# Side-chain recognition between a minibinder and a bacterial acetyltransferase

The starting design is a helical minibinder of 77 residues that rests its first and third helices against the ribosomal-protein-alanine acetyltransferase of Bifidobacterium.

Target sequence: MIRSLLEKDIASIAKLERELFGPGAWSEALVRQEINAPARNYLVDEGPEGGIRGYAGYWYDGDDAELMTIGVAKRWQRRGIAIHLLEYLLSQAHQQGARRMLLEVRVDNEAAISMYARLGFLRIGLRKRYYQPEGVDAYTMSLDIAQWAAMSYAGRLPQSDGARRHPSPAQADAVGTDTDATRQGDTPTGRNMTAMNDAVRKD

Starting binder: GVSREEFMAMKDEIGFAAIAVKESRDGREKERLARELIALLREFFRRVGREKEPVIFRFLYQLMGDEELVRRILREA

In silico complex, binder last:
């Protein structure tokens, strides 16, 4: 069941952070600070046994929704939990009037990149050596939320007998946006550390 | 210029002030809190300009939910 992340979840989220991100994990204090900061929207996926299976959240700056983190417990990975969380966040961001969702992802995380592309995320930039200490590059990806919503609503027509397709990532990726031409600097979330980076790719 | 971290911190400070205005129950306290928010917005606009004021409007609206109040605050900022 997807629901809002609550104060009672902080210890569980911090534990998952340590398991998924190691030295880059958010402490309990940072998780608490983040969920209580303005304009944040955090969700958890609570399993039937009451445990937290995954979490994700974004910051809405008045124009863009920036994915701050996404994580799925290792034993629950590869079951669609991350994409389900993302679809809930996108629906919320759409209702708020956000234009785009932005994220960073390790260039070597093919499974996460593929998942983002199926949702309609397009590569718009590259950040060299973004992930330390390994020095791994990150793609910056963007999703047009109104377009995503239109495709999602089309898939829910009365004769819908299966999931409707999201936009093809390959065609959109060719447009390419030079983020250096618009604004070069740290992303609004210096950290987009998703559990998908480790679990989907590294299984 | 303003670093991304500084920019985000400024918007968080503005956001906390906006929430405080929204949640205040006392008219005198609400007016005091609104003046604090206006001061933060003046400093923000001094540092970054007003080209993105519509984005700031939507940022405040998501937190306060009162279009007329947000417009009044921005007019005074």
């Amino acid at each position: 069941m997807i629901r809002s992340l609550l104060e009672k979840d902080i210890a569980s989220i911090a534990k998952l952070e340590r398991e998924l991100f190691g030295p880059g994990a958010w402490s309990e204090a940072l998780v608490r600070q983040e969920i209580n900061a303005p304009a944040r929207n955090y969700l958890v996926d609570e399993g039937p046994e009451g445990g937290i299976r995954g979490y994700a959240g974004y910051w809405y700056d008045g124009d863009d929704a920036e994915l701050m983190t996404i994580g799925v417990a290792k034993r629950w990975q590869r079951r669609g939990i991350a994409i389900h969380l993302l679809e809930y966040l996108l629906s919320q961001a759409h209702q708020q009037g956000a234009r785009r969702m932005l994220l960073e992802v390790r260039v070597d995380n093919e499974a996460a990149i593929s998942m983002y592309a199926r949702l309609g995320f397009l590569r718009i930039g590259l950040r060299k050596r973004y992930y330390q200490p390994e020095g791994v590059d990150a793609y910056t990806m963007s999703l047009d939320i109104a377009q995503w919503a239109a495709m999602s609503y089309a898939g829910r027509l009365p004769q819908s007998d299966g999931a409707r397709r999201h936009p093809s990532p390959a065609q959109a990726d060719a447009v390419g946006t030079d983020t250096d031409a618009t604004r070069q600097g740290d992303t609004p979330t210096g950290r987009n550390m998703t559990a998908m980076n480790d679990a989907v790719r590294k299984d | 210029g303003v670093s991304r971290e500084e920019f985000m911190a400024m918007k968080d400070e503005i956001g906390f002030a906006a929430i405080a205005v929204k949640e205040s129950r006392d008219g005198r306290e609400k007016e005091r809190l609104a003046r604090e928010l206006i001061a933060l917005l003046r400093e923000f606009f001094r540092r970054v300009g007003r080209e993105k004021e519509p984005v700031i409007f939507r940022f405040l609206y998501q937190l306060m939910g009162d279009e007329e109040l947000v417009r009044r605050i921005l007019r005074e900022a």

From helix 1, Met8 and Lys11 lie against target Trp59, Asp12 pairs with target Arg40, and Phe16 and Ile19 meet target Pro38. From helix 3, Val55 and Arg58 face the target's Asp61–Gly62–Asp63 loop, while Phe59, Gln62 and Leu63 gather around target Ala39.

All structures and effects on binding here are a prediction model's judgments, not measurements. Each mutant is made from and compared with the parent sequence, the best design up to that point.

## 1. Arginine 58 to isoleucine and phenylalanine 59 to tryptophan

This mutant is far less likely to bind, by the model. In the parent sequence, Arg58 forms a salt bridge with target Asp63 and a hydrogen bond to the backbone of target Gly62, while Phe59 touches target Ala39 and Asp61. The mutant cannot be placed reliably. Lost polar bonds, added bulk or both could be responsible.

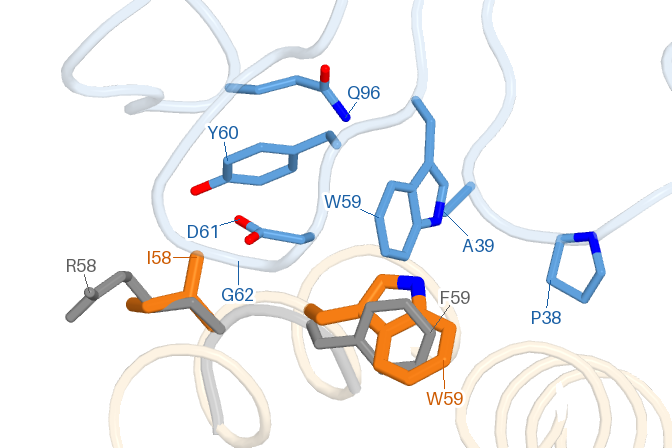
Isoleucine 58 and tryptophan 59 overlaid on the parent pose near target Ala39, Asp61 and Gly62, with old side chains gray, new ones orange and target residues blue. Each close-up shows one of several predicted models, with close polar atoms joined by dashes; only those that persist from model to model count as bonds in the text.

## 2. Phenylalanine 59 to asparagine

The mutation is predicted to weaken binding. No dependable pose emerges, but a small polar amide probably cannot replace the ring's broad contact with target Ala39 and Asp61.

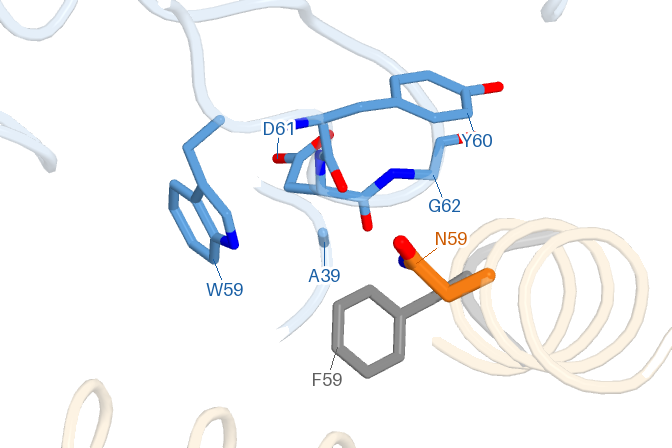
Phenylalanine 59 to asparagine, overlaid on the parent pose near target Ala39 and Asp61.

## 3. Glutamate 5 to leucine and leucine 63 to valine

Together these are computed to be strongly unfavorable, and the binder's placement becomes uncertain. Glu5 has no lasting target contact, whereas Leu63 covers target Pro38 and Ala39. Valine may fall short of that patch, although the two effects cannot be separated.

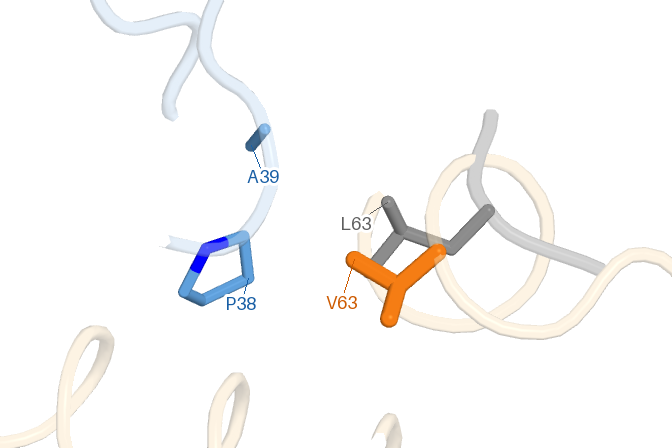
Leucine 63 to valine beside target Pro38 and Ala39.

## 4. Glutamate 5 to isoleucine

This mutation is predicted to be severely damaging. It leaves no trustworthy pose, which the contacts do not explain, since Glu5 has no regular partner on the target. The previous loss therefore cannot simply be assigned to Val63.

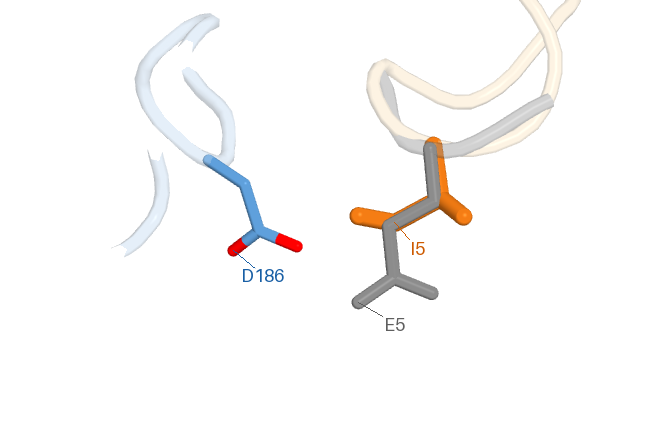
Glutamate 5 to isoleucine, overlaid on the parent pose with target Asp186.

## 5. Glutamate 5 to glutamine and glutamine 62 to arginine

The pair is predicted to be tolerated, without gain, and is not kept. Gln5, like Glu5, makes no persistent contact. Gln62 touches target Ala39 and hydrogen-bonds to target Gln96 and the Tyr60 backbone; Arg62 instead lies against those last two residues and bonds to the Gln96 backbone. The binder shifts, bringing its Phe7 onto target Trp59, so gains and losses may cancel.

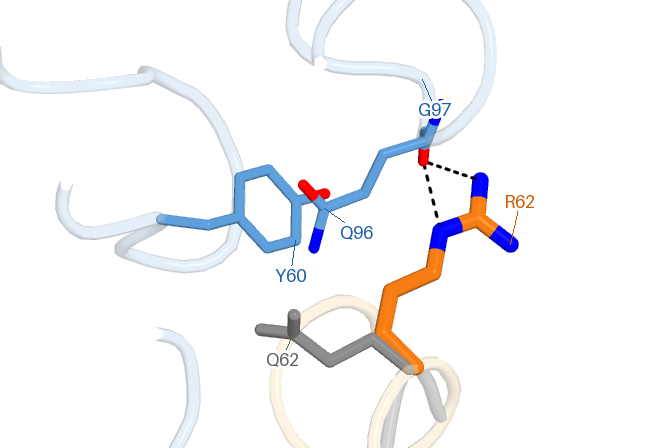
Glutamine 62 to arginine near target Tyr60 and Gln96, with the parent overlaid on the new pose.

## 6. Leucine 63 to arginine

By the score, this mutant is greatly inferior. The model finds no convincing arrangement for it. Target Pro38 and Ala39 offer leucine a nonpolar surface, where burying a charge would presumably be costly.

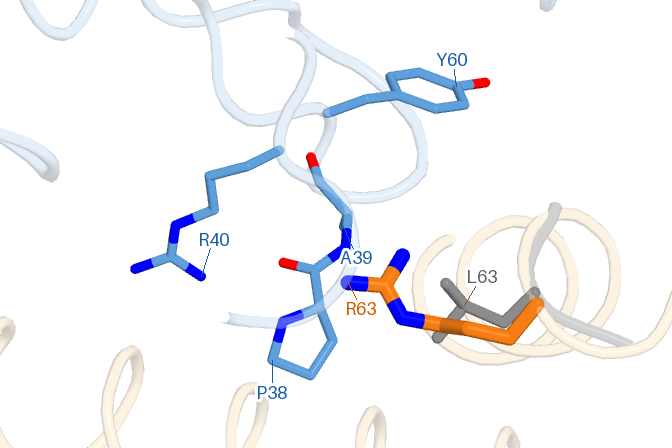
Leucine 63 to arginine, overlaid on the parent pose near target Pro38, Ala39 and Arg40.

## 7. Phenylalanine 16 to leucine

Binding is predicted to weaken sharply. Phe16 rests on target Ala37 and Pro38, while the leucine mutant has no reliable pose. Aromatic faces stack well on proline, so hydrophobicity alone may not suffice here.

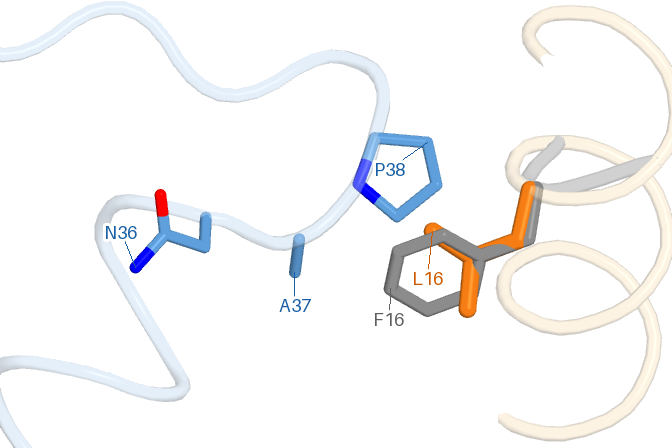
Phenylalanine 16 to leucine, overlaid on the parent pose near target Ala37 and Pro38.

## 8. Valine 55 to glutamine

This mutant is far more likely to bind, by the model, and becomes the parent sequence. Valine only touches target Gly62 and Asp63. Glutamine keeps these contacts, reaches target Asp61 and hydrogen-bonds to Asp63, suggesting that the acidic loop prefers a donor to a hydrocarbon. The gain comes even though binder Gln62 loses its contact with target Ala39 and its bond to the Tyr60 backbone.

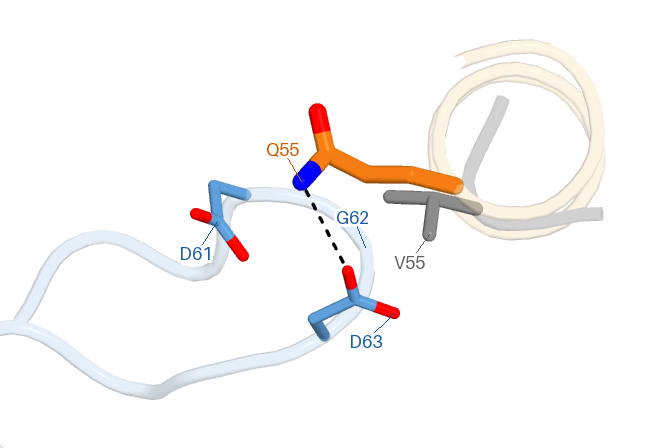
Valine 55 to glutamine beside target Asp61, Gly62 and Asp63.

## 9. Glutamine 55 to isoleucine

The change is computed to be highly unfavorable. Like valine, isoleucine touches target Gly62 and Asp63 without a hydrogen bond. The pose moves, Gln62 recovers its lost contacts and Lys11 pairs with target Asp61, but these apparently cannot make up for the missing amide.

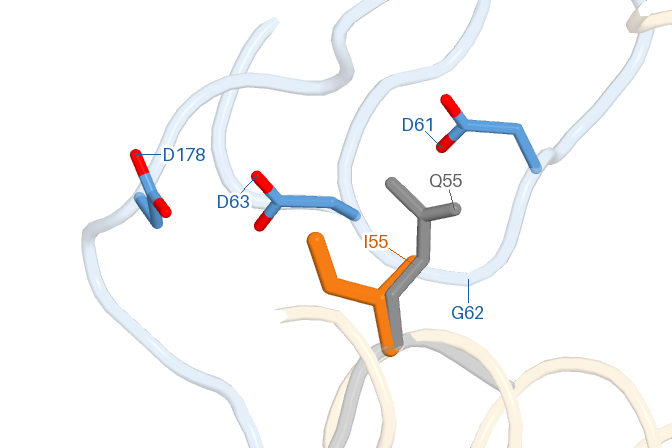
Glutamine 55 to isoleucine near target Asp61, Gly62 and Asp63, with the parent overlaid on the new pose.

## 10. Glutamine 62 to serine and valine 70 to isoleucine

These mutations are predicted to be advantageous, and both are carried forward. Serine preserves glutamine's contact with target Tyr60 using a shorter, less flexible side chain. Position 70, in helix 4, has no consistent target contact with either residue, though it could affect the binder's own packing. Neither mutation can be credited alone.

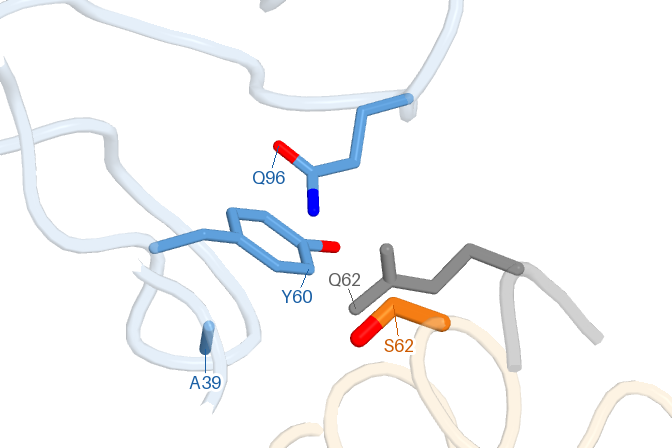
Glutamine 62 to serine near target Ala39, Tyr60 and Gln96.

## 11. Phenylalanine 16 to arginine

The mutant is inferior by the score. Arginine still meets target Pro38, but binder Phe7 loses the contact it now has with target Trp59. As with leucine, the likely shortcoming is the lack of an aromatic ring against the proline.

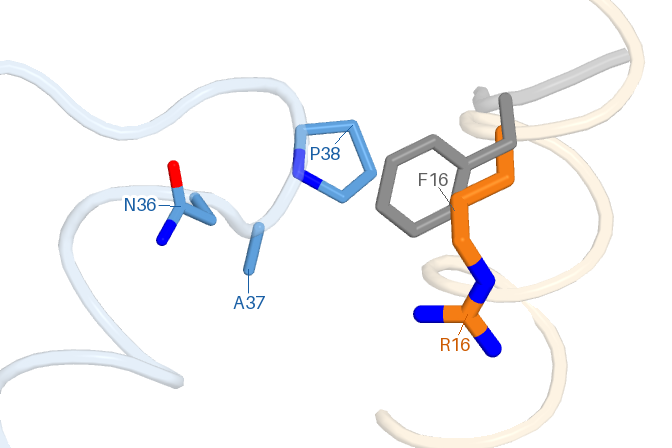
Phenylalanine 16 to arginine beside target Asn36, Ala37 and Pro38.

## 12. Glutamine 55 to arginine

Arginine here is predicted to weaken binding. It trades the hydrogen bond to target Asp63 for salt bridges with target Asp61, Asp63 and Asp64. Those pairings may not repay the cost of desolvating and ordering a long, charged side chain.

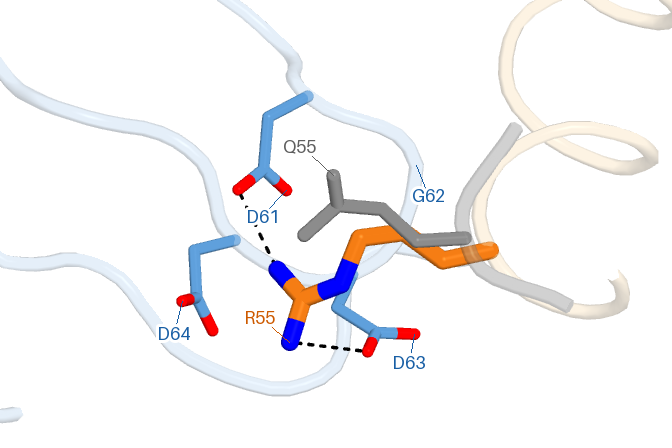
Glutamine 55 to arginine among target Asp61, Asp63 and Asp64.

## 13. Methionine 8 to tyrosine

By the model, this mutant is less likely to bind. Met8 touches target Trp59 and Arg191; tyrosine keeps the first but exchanges the second for target Met193 and Met196. Binder Phe7 leaves Trp59, perhaps because a rigid ring shares that surface less easily than methionine does.

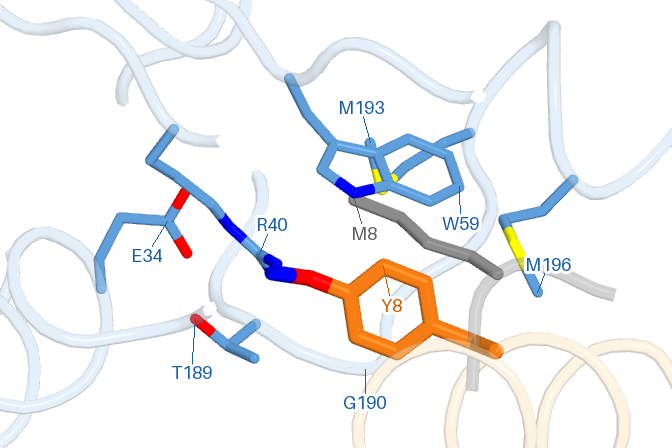
Methionine 8 to tyrosine near target Trp59, Met193 and Met196.

## 14. Methionine 8 to arginine

The mutation is computed to be about neutral, and methionine stays. In a shifted pose, Arg8 lies along target Trp59 and Met68 and pairs with target Glu66, while binder Arg4 pairs with target Asp61. Repulsion between Arg8 and nearby target Arg40 may offset these gains.

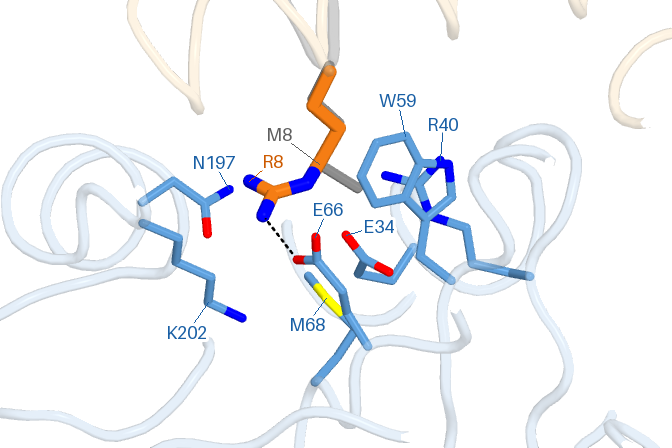
Methionine 8 to arginine near target Arg40, Trp59, Glu66 and Met68.

## 15. Lysine 11 to leucine

Leucine is predicted to strengthen binding and joins the parent sequence. It gives up lysine's hydrogen bond to the backbone of target Asp61 and nestles against both that residue and target Trp59, whose indole plausibly favors a nonpolar neighbor. Binder Arg4 gains a contact with Trp59 and a salt bridge with Asp61. Gln55 moves its hydrogen bonding from target Asp63 to Asp61, so the benefit may be spread over several residues.

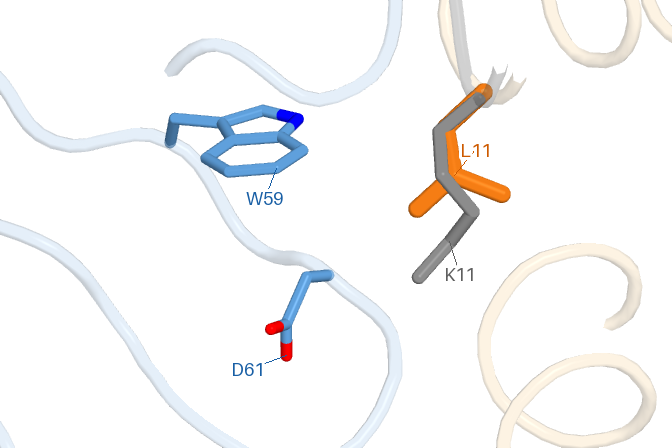
Lysine 11 to leucine beside target Trp59 and Asp61.

## 16. Aspartate 12 to glutamate and phenylalanine 16 to leucine

The combination is predicted to be very damaging. Glu12 retains aspartate's contact with target Pro38 and its salt bridge with target Arg40, but Leu16 holds only Pro38 and loses target Ala37. Binder Arg4 leaves target Trp59 and Asp61, and Gln55 drops a bond to Asp61. Mutant 7 makes Leu16 the likelier cause without clearing Glu12.

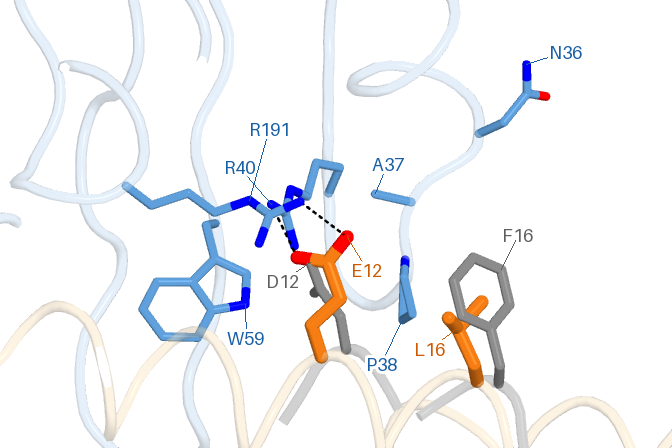
Aspartate 12 to glutamate and phenylalanine 16 to leucine near target Ala37, Pro38 and Arg40.

## 17. Glutamine 55 to tyrosine

Tyrosine is computed to be unfavorable. It stays against target Gly62 and Asp63 but lacks glutamine's hydrogen bonds to target Asp61, suggesting that donor geometry matters. Binder Ser62 gains a contact with target Gln96, while Arg4 loses its salt bridge to Asp61 and Leu63 parts from target Ala39.

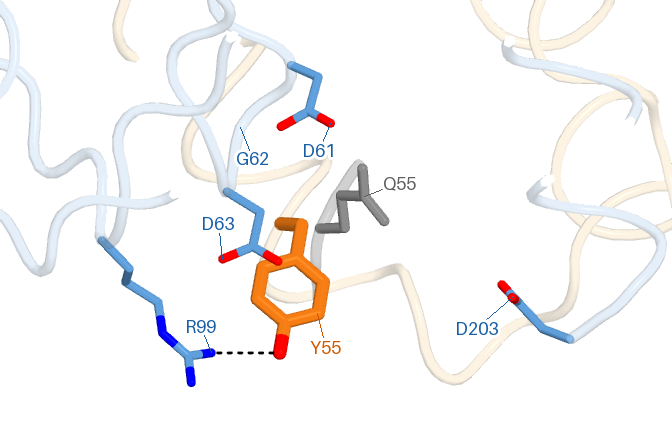
Glutamine 55 to tyrosine beside target Asp61, Gly62 and Asp63.

## What the target wants from a binder

The best design combines lysine 11 to leucine, valine 55 to glutamine, glutamine 62 to serine and valine 70 to isoleucine. It has a confidently modelled interface and is predicted to be far more likely to bind than the starting design.

Final binder: GVSREEFMAMLDEIGFAAIAVKESRDGREKERLARELIALLREFFRRVGREKEPQIFRFLYSLMGDEELIRRILREA

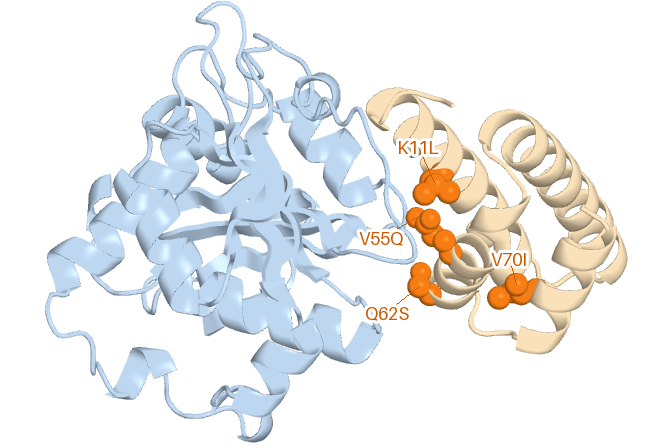
The final complex, with the target pale blue, the binder pale orange and side chains that differ from the start as orange spheres.

The predictions favor nonpolar cover for the target's Ala37–Pro38–Ala39 loop, supplied by binder Phe16, Ile19, Phe59 and Leu63, with Asp12 pairing with target Arg40 alongside. Around target Trp59, they favor leucine at binder position 11 and a flexible methionine or arginine at 8, with Arg4 and Phe7 also in contact. At the target's acidic loop, they favor glutamine's neutral amide at binder position 55, next to the salt bridge from Arg58. Ser62 and Ile70 are supported only as a pair.

They argue against leucine or arginine at binder position 16, asparagine at 59, arginine at 63, tyrosine at 8, and valine, isoleucine, arginine or tyrosine at 55. They also disfavor isoleucine at 5, although that position has no steady contact with the target.